# Editing a nanobody against an XRE family transcriptional regulator

The target was an XRE family transcriptional regulator from Pseudomonadota, possibly a single domain of the full protein. The site was a mostly helical surface near the end of its chain.

Target sequence: MGEAMSDGKMVPPPEQVKATREAIQIVLGLKITAAQDWCAAALHTSRRSFQQWETGDRSMHPAFFELLKIKVALIEHT

Starting binder, a 113-residue nanobody (VHH): DVQLVESGGGLVQPGGSLRLSCAASESNFSSYMWAWYRQGPGEQRELVAVIFASGRTNYADSVKGRFTISRDNAKNMVYLLMSNLRPEDTAVYYCNRLLGTPWGQGTQVTVSS

Predicted complex (target, then binder):
């Protein structure tokens, strides 16, 4: 199935983006929209763009997903 | 290199309890937060519990009040005490650092009457 590829790199599936945001909810004790805001701020983008990546309305560039994972990993220092 | 060995899974009836253990070969174990994840049949791996270096914990809503994560920094161990188990808790359970790699083999928990 030729889904979710961008310029030959692996685009994160929308469900993986959602699972990462759900993990952030648990780690930080946030409601859904607050966690989406946290993710958007971490990526210097809007809540709407992040929501569109979660639903699959837009493809999330793999670089954004790697940065998100880096930002989440930094929480380990608390 | 990090090695993660999960154990303590098994077959249990609804309402039962299990205690999962995770041995982590991590030199800076005490500095990290640790987590339990689970993956049910045909599902993505999901976070269920975290424990911070401080000892603070948080849980997924689906397991709050039933699961307890703990850690033993002297032994490099993470534990998950699961109580009042339900069929929907059936999954392979994995420990790791938050968003860590690689993964261990996991330990199967099956809740069935």
């Amino acid at each position: 199935m030729g889904e979710a590829m961008s310029d030959g790199k692996m685009v994160p599936p929308p469900e993986q983006v959602k699972a990462t945001r759900e993990a952030i909810q648990i780690v930080l004790g946030l409601k859904i929209t607050a966690a989406q805001d946290w993710c958007a701020a971490a990526l210097h983008t809007s809540r709407r763009s992040f929501q569109q990546w979660e639903t699959g309305d837009r493809s999330m560039h793999p670089a954004f997903f790697e940065l998100l994972k880096i930002k989440v990993a930094l929480i380990e220092h608390t | 290199d990090v090695q993660l060995v999960e154990s303590g899974g098994g077959l249990v009836q609804p309402g039962g309890s299990l205690r999962l253990s995770c041995a982590a070969s991590e030199s800076n174990f005490s500095s990290y937060m640790w987590a339990w994840y689970r993956q049910g049949p045909g599902e993505q791996r999901e976070l269920v519990a975290v424990i911070f270096a401080s000892g603070r914990t948080n849980y997924a809503d689906s397991v709050k009040g039933r699961f307890t994560i703990s850690r033993d920094n002297a032994k490099n161990m993470v534990y998950l005490l699961m109580s009042n188990l339900r069929p929907e808790d059936t999954a392979v359970y994995y420990c790791n650092r938050l968003l860590g790699t690689p993964w261990g083999q996991g330990t199967q928990v099956t809740v069935s009457s």

All structures and outcomes here were computed, and none was measured. Numbering runs sequentially along each chain and follows no antibody scheme.

At the start, the binder's Met33, Leu47, Val50, Phe52, Asn58, Ala60 and Leu98 gathered around target Ile26 and Val27, while its Leu99 lay on target Lys69 and Val72. Each variant was built from the baseline, the best design so far, and compared with it.

## Thr101Asn

The Thr101Asn variant was predicted to keep about the same affinity. Neither polar side chain made a steady target contact from this CDR3 position. A salt bridge appeared between binder Arg97 and target Glu76 without an evident benefit, and the edit was not kept.

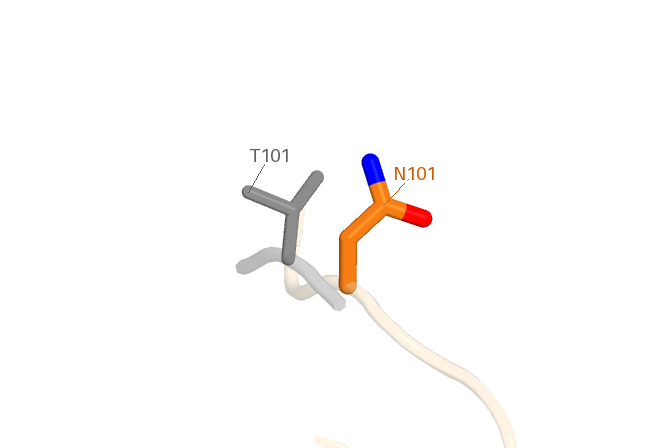
Thr101Asn, with no target residue close enough to draw; close-ups show old side chains in gray, new ones in orange and target residues in blue. Throughout, dashed lines are the polar contacts of just the one model drawn; some don't hold up in repeat predictions, and the text doesn't count them.

## Phe52Leu and Leu98Lys

Together, Phe52Leu and Leu98Lys hurt predicted binding severely. Phe52 in CDR2 had rested on target Val27, and Leu98 in CDR3 on target Val27 and Val72. The variant could not be placed reliably. Shrinking the aromatic residue or bringing a charge against the valines could have been responsible, and both edits were dropped.

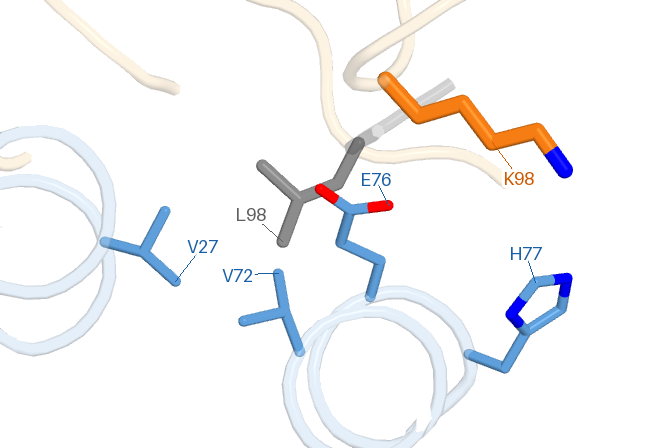
Leu98Lys with target Val27, Val72, Glu76 and His77.

## Arg97Asn

Much weaker binding was computed for Arg97Asn. This CDR3 arginine had no steady target contact in the baseline, yet the variant had no dependable binding mode. The contacts did not explain the loss, though arginine may have supported the loop or offset the charge of nearby target Glu76.

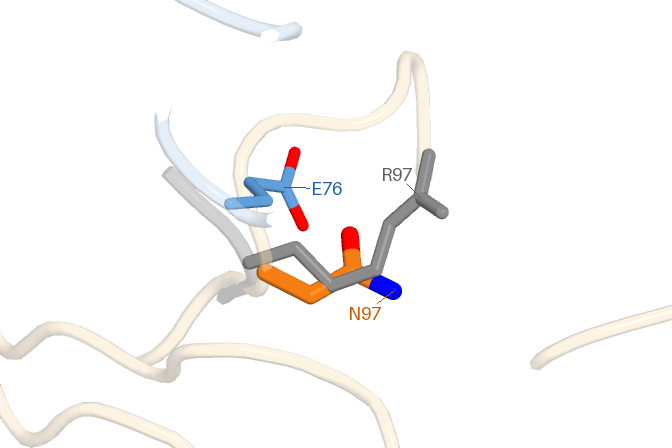
Arg97Asn, overlaid on the baseline pose, with target Glu76.

## Asn58Trp

The predicted consequence of Asn58Trp was greatly weakened binding. Asn58 in CDR2 had packed on target Ile26 and hydrogen-bonded to the backbone of target Ile26 and Val27. No convincing complex emerged with tryptophan, whose rings were probably too bulky so close to the target's main chain.

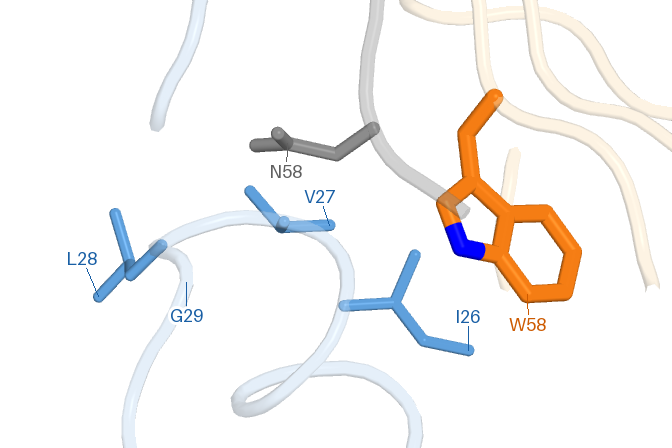
Asn58Trp with target Ile26, Val27, Leu28 and Gly29.

## Ala53Leu

Given Ala53Leu, the variant was expected to roughly equal the baseline in binding. Alanine in CDR2 had only grazed target Thr78, and leucine only grazed target Glu76. The larger side chain apparently found little to bury itself against, so the starting design remained the baseline.

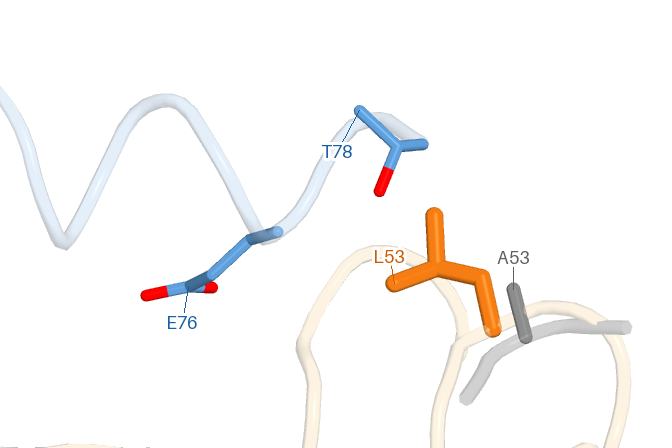
Ala53Leu with target Glu76 and Thr78.

## Ser54Tyr and Asn58Ser

The variant with Ser54Tyr and Asn58Ser, both in CDR2, roughly kept its predicted affinity. Ser54 had brushed target Thr78, whereas Tyr54 packed on target Glu76 and His77 and bonded to Glu76 through its backbone. Ser58 stayed on target Ile26 but lacked the asparagine's hydrogen bonds.

The binder shifted, gaining further CDR2 contacts with target Glu76 while its Met33 and Val50 left target Val27. Gains and losses may have cancelled, and neither edit was kept.

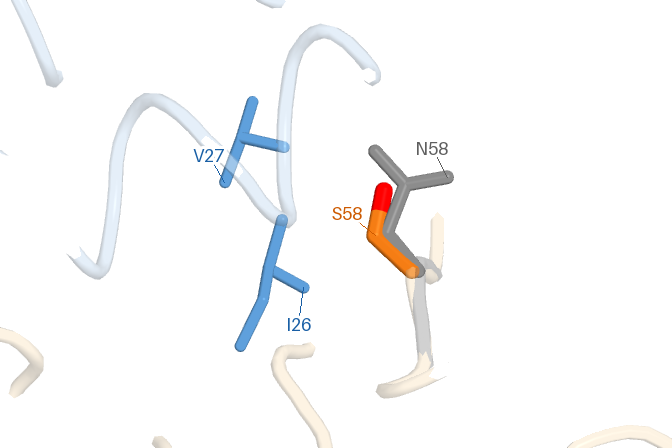
Asn58Ser with target Ile26 and Val27, the old binder overlaid on the new pose.

## Ser31Lys

Ser31Lys neither helped nor hurt predicted binding appreciably. Both serine and lysine made only glancing contact with target Glu76 from CDR1. The nearby opposite charge yielded no steady salt bridge, and serine was retained.

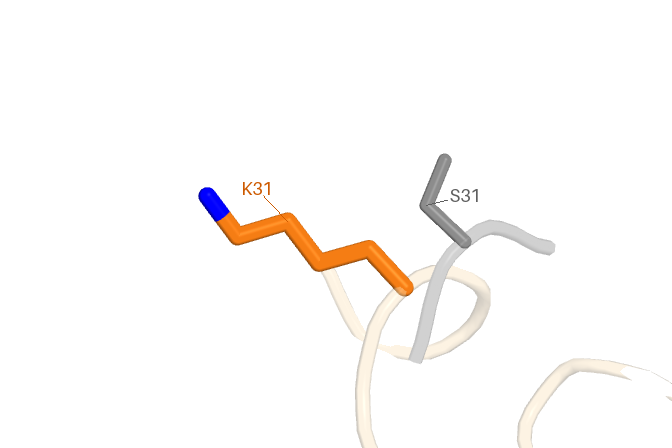
Ser31Lys, with no target residue near enough to be drawn.

## Leu98Pro

Tighter binding was computed for Leu98Pro. Leucine had packed on target Val27 and Val72, while proline kept only Val27, and the neighboring binder Leu99 gained packing on target Thr20. Proline restricts the backbone, so it may have held CDR3 in a shape that seated Leu99 better. This variant became the baseline.

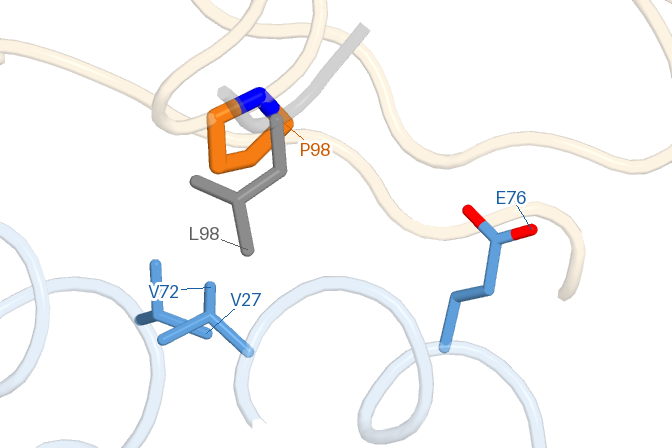
Leu98Pro with target Val27, Val72 and Glu76.

## Phe52Arg and Thr101Asn

Phe52Arg with Thr101Asn strengthened predicted binding. Arg52 preserved the phenylalanine's packing on target Val27 and Glu76, and also packed on target Thr78, hydrogen-bonding to its side chain and backbone. Arginine suits such a boundary because its hydrocarbon stem can cover a nonpolar residue while its tip reaches polar groups. Asn101 made a backbone hydrogen bond to target Gln16, where threonine had no steady contact.

The pose moved, bringing binder Ser31 to target His77 and binder Tyr37 to target Ala19, while binder Asn58 lost its bond to target Ile26. Thr101Asn alone had been neutral, but on an earlier baseline, so the credit could not be divided. Both edits were carried forward.

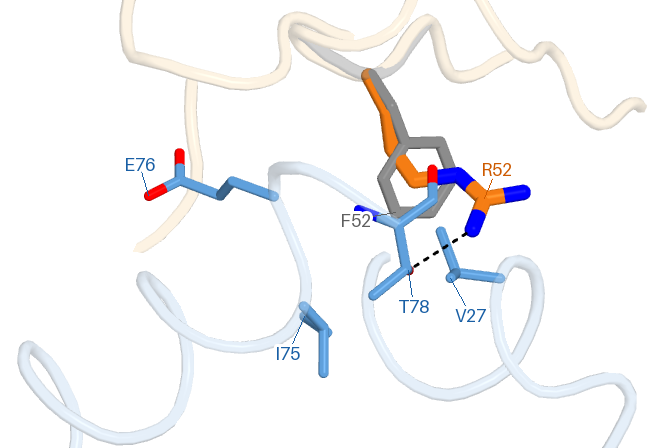
Phe52Arg with target Val27, Ile75, Glu76 and Thr78, the old binder overlaid on the new pose.

## Met33Thr and Val50Tyr

Given Met33Thr and Val50Tyr, the variant was expected to fall far short of the baseline. Met33 in CDR1 had packed on target Ile75 and Glu76, bonding to the latter through its backbone. Val50 in CDR2 had fitted against target Ala23, Ile26 and Val27. No trustworthy pose remained. Threonine may have left a gap, or tyrosine may have crowded the helix, and the pair was discarded.

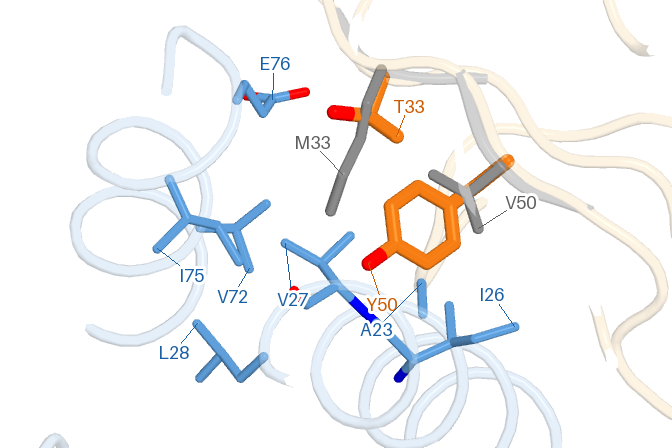
Met33Thr and Val50Tyr, overlaid on the baseline pose, with target Ala23, Ile26, Val27, Ile75 and Glu76.

## Tyr32Asn and Val50Leu

The variant carrying Tyr32Asn and Val50Leu held its predicted affinity about level. Tyr32 in CDR1 had packed on target Glu76, which asparagine scarcely reached. Leu50 covered target Ala23, Ile26 and Val27 as valine had, suggesting room for a modestly larger aliphatic residue. Binder Asn58 regained its bond to target Ile26, while binder Ser31 and Asn101 lost their hydrogen bonds. The baseline was unchanged.

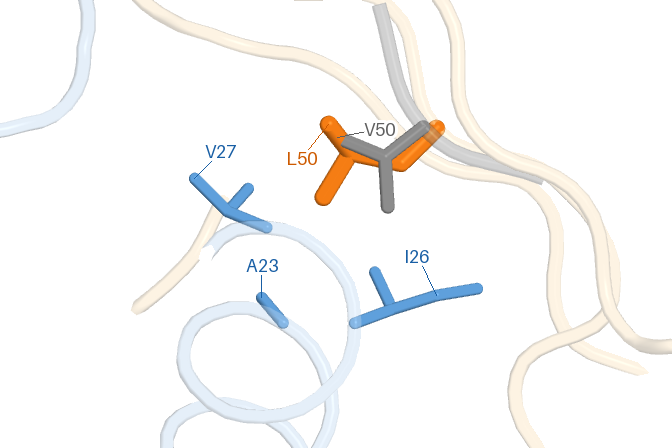
Val50Leu with target Ala23, Ile26 and Val27.

## Arg52Thr and Ser54Asp

Arg52Thr with Ser54Asp badly hurt modelled binding. Both original CDR2 residues had hydrogen-bonded to target Thr78, and the variant found no reliable placement. Threonine lacked the arginine's reach, and aspartate brought negative charge toward target Glu76 and the chain's end. Either could have contributed, and neither was kept.

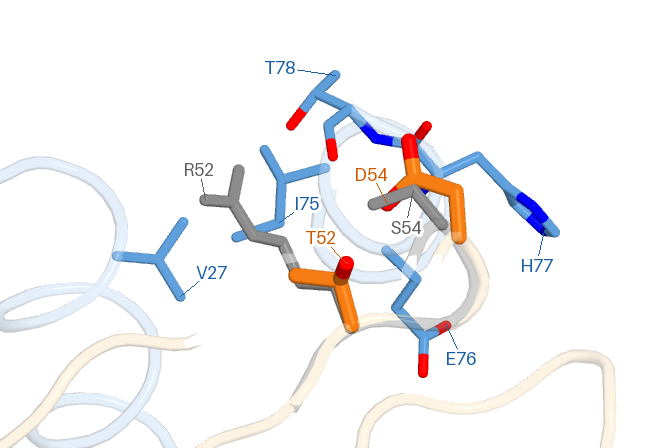
Arg52Thr and Ser54Asp, overlaid on the baseline pose, with target Val27, Glu76, His77 and Thr78.

## Ser54Lys

Ser54Lys was computed to bind more tightly. Serine's hydrogen bond to the backbone of target Thr78 gave way to lysine packing on target His77. Binder Met33 gained target Ala23, binder Arg52 stopped packing on target Glu76, and the backbone bond to target Gln16 passed from binder Asn101 to Gly100.

Tyrosine had also reached target His77 in an earlier, neutral pair of edits, so lysine's positive charge may have mattered along with its length, although no salt bridge appeared. This variant became the baseline.

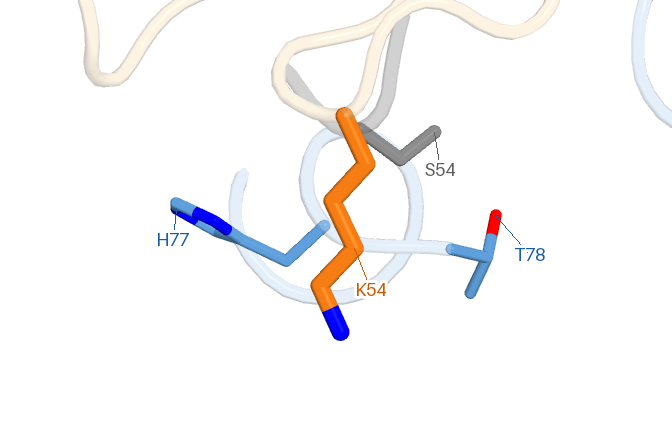
Ser54Lys with target His77 and Thr78.

## Pro98Leu

The reversion Pro98Leu sharply weakened predicted binding. Proline had by now settled on target Thr20 and Val72, whereas leucine returned to target Val27 and Val72. The pose shifted, and despite new CDR2 contacts, CDR1 lost its Ser31 bond to target His77, its Tyr32 packing on target Glu76 and its Met33 packing on target Ala23. Proline was retained, as it seemed to help position the binder well beyond CDR3.

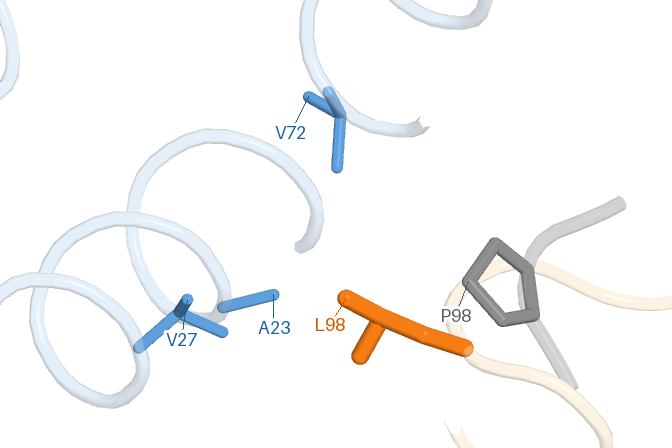
Pro98Leu with target Ala23, Val27 and Val72, the old binder overlaid on the new pose.

## Arg52Thr and Leu99Thr

With Arg52Thr and Leu99Thr, binding was expected to fall well below the baseline. Thr52 still touched target Thr78 but lost the hydrogen bond to it and the packing on target Val27. Leu99 in CDR3 had nestled among target Pro12, Thr20, Phe65, Leu68 and Lys69, with a backbone bond to Thr20. Thr99 instead lay on target Phe65, Lys69 and Val72 and bonded through its backbone to target Gln16, probably filling this largely nonpolar pocket less well. The effects could not be separated, and both edits were dropped.

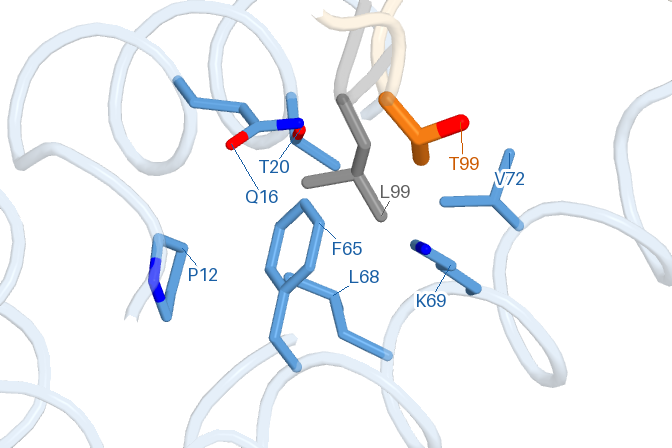
Leu99Thr with target Pro12, Gln16, Thr20, Phe65, Leu68, Lys69 and Val72.

## Asn58Tyr

The Asn58Tyr variant lost predicted affinity. Tyrosine extended the asparagine's packing from target Ile26 to Val27, and binder Arg52 gained a bond to the backbone of target Ile75. However, binder Ser31 lost its bond to target His77, binder Ala53 its backbone pairing with target Glu76, and Arg52 its packing on target Thr78. As with tryptophan, an aromatic residue here seemed to disturb the wider fit, so asparagine stayed.

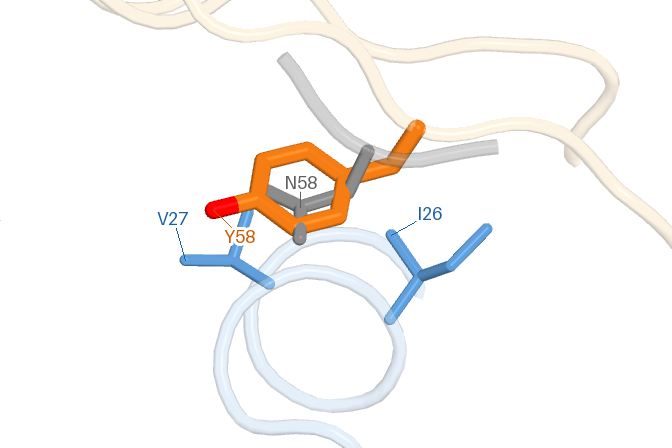
Asn58Tyr with target Ile26 and Val27.

## Arg52Asp

Arg52Asp hurt predicted binding heavily. Arginine had spanned target Val27 and Thr78, whereas aspartate held no steady contact. The binder moved, and its Met33 slid from target Ala23 and Ile75 onto Val27. Aspartate was probably too short and may have been repelled by target Glu76. Arginine was retained.

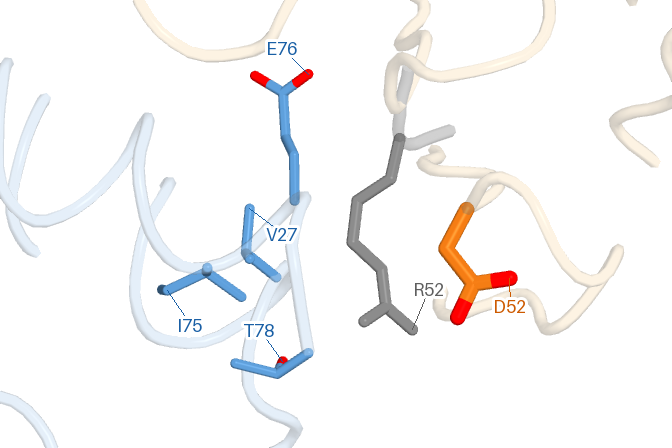
Arg52Asp with target Val27, Ile75, Glu76 and Thr78.

## Tyr32Asn

Weaker binding was computed for Tyr32Asn alone. The ring's packing on target Glu76 again dwindled to a marginal touch. Binder Leu99 gained contacts with target Gln16 and Val72, but binder Met33 left target Ala23 and binder Trp103 lost its bond to target Glu15. The earlier neutral result had included Val50Leu and preceded Ser54Lys, and either difference might have masked a cost. Tyrosine stayed.

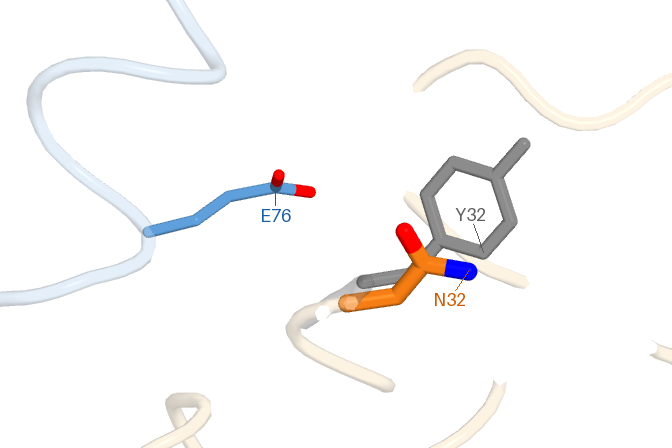
Tyr32Asn with target Glu76.

## Met33His

The modelled consequence of Met33His was drastically weakened binding. Methionine had packed on target Ala23, Ile75 and Glu76, with a backbone bond to Glu76, while the histidine variant had no credible pose. A rigid, polar ring probably could not substitute for a flexible, nonpolar chain between the target's helices, and the edit was discarded.

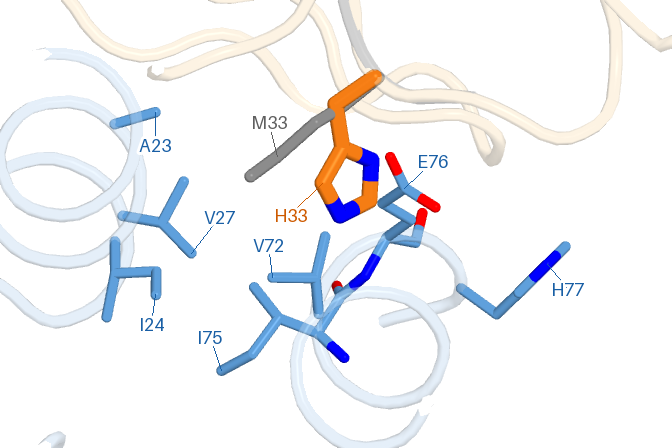
Met33His, overlaid on the baseline pose, with target Ala23, Val27, Val72, Ile75 and Glu76.

## The resulting design

The best design carried Phe52Arg, Ser54Lys, Leu98Pro and Thr101Asn. It was predicted to bind far better than the starting nanobody, with a confidently modelled interface.

Final sequence: DVQLVESGGGLVQPGGSLRLSCAASESNFSSYMWAWYRQGPGEQRELVAVIRAKGRTNYADSVKGRFTISRDNAKNMVYLLMSNLRPEDTAVYYCNRPLGNPWGQGTQVTVSS

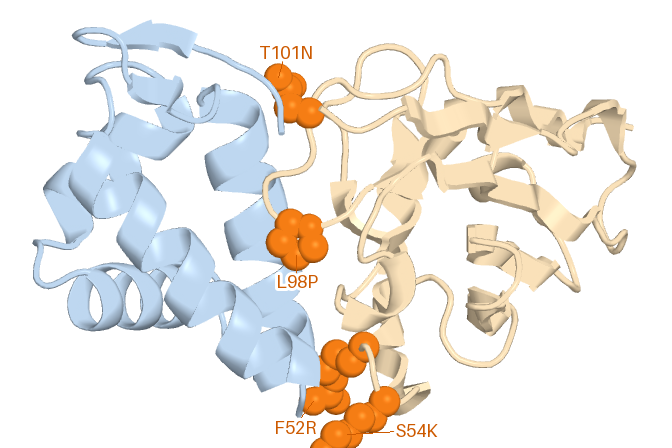
The whole final complex, with the target in pale blue, the binder in pale orange and side chains differing from the start as orange spheres.

## What this target wants from a binder

The predictions favored nonpolar side chains of fitting size against the target's helices. Binder Met33 reached target Ala23 and Ile75, and a modest aliphatic residue at binder position 50 covered target Ala23, Ile26 and Val27. In CDR3, proline was preferred to leucine at position 98, beside Leu99 in the pocket around target Thr20, Phe65 and Leu68. Framework residues Tyr37, Leu47 and Trp103, never edited, extended the contact along the target helix from Glu15 to Ile26.

At the target's chain end, Glu76 to Thr78, the predictions favored long, positively charged residues at binder positions 52 and 54, with Tyr32 against target Glu76. Arg97 appeared worth keeping even without a steady contact, whereas longer side chains at binder positions 31 and 53 offered no gain on the starting design.

The predictions argued against aromatic residues at binder position 58, aspartate at 52, histidine at 33 and asparagine at 97. Threonine at 33, 52 or 99, tyrosine at 50, leucine at 52, aspartate at 54 and lysine at 98 were also suspect, though each was tried only as part of a pair.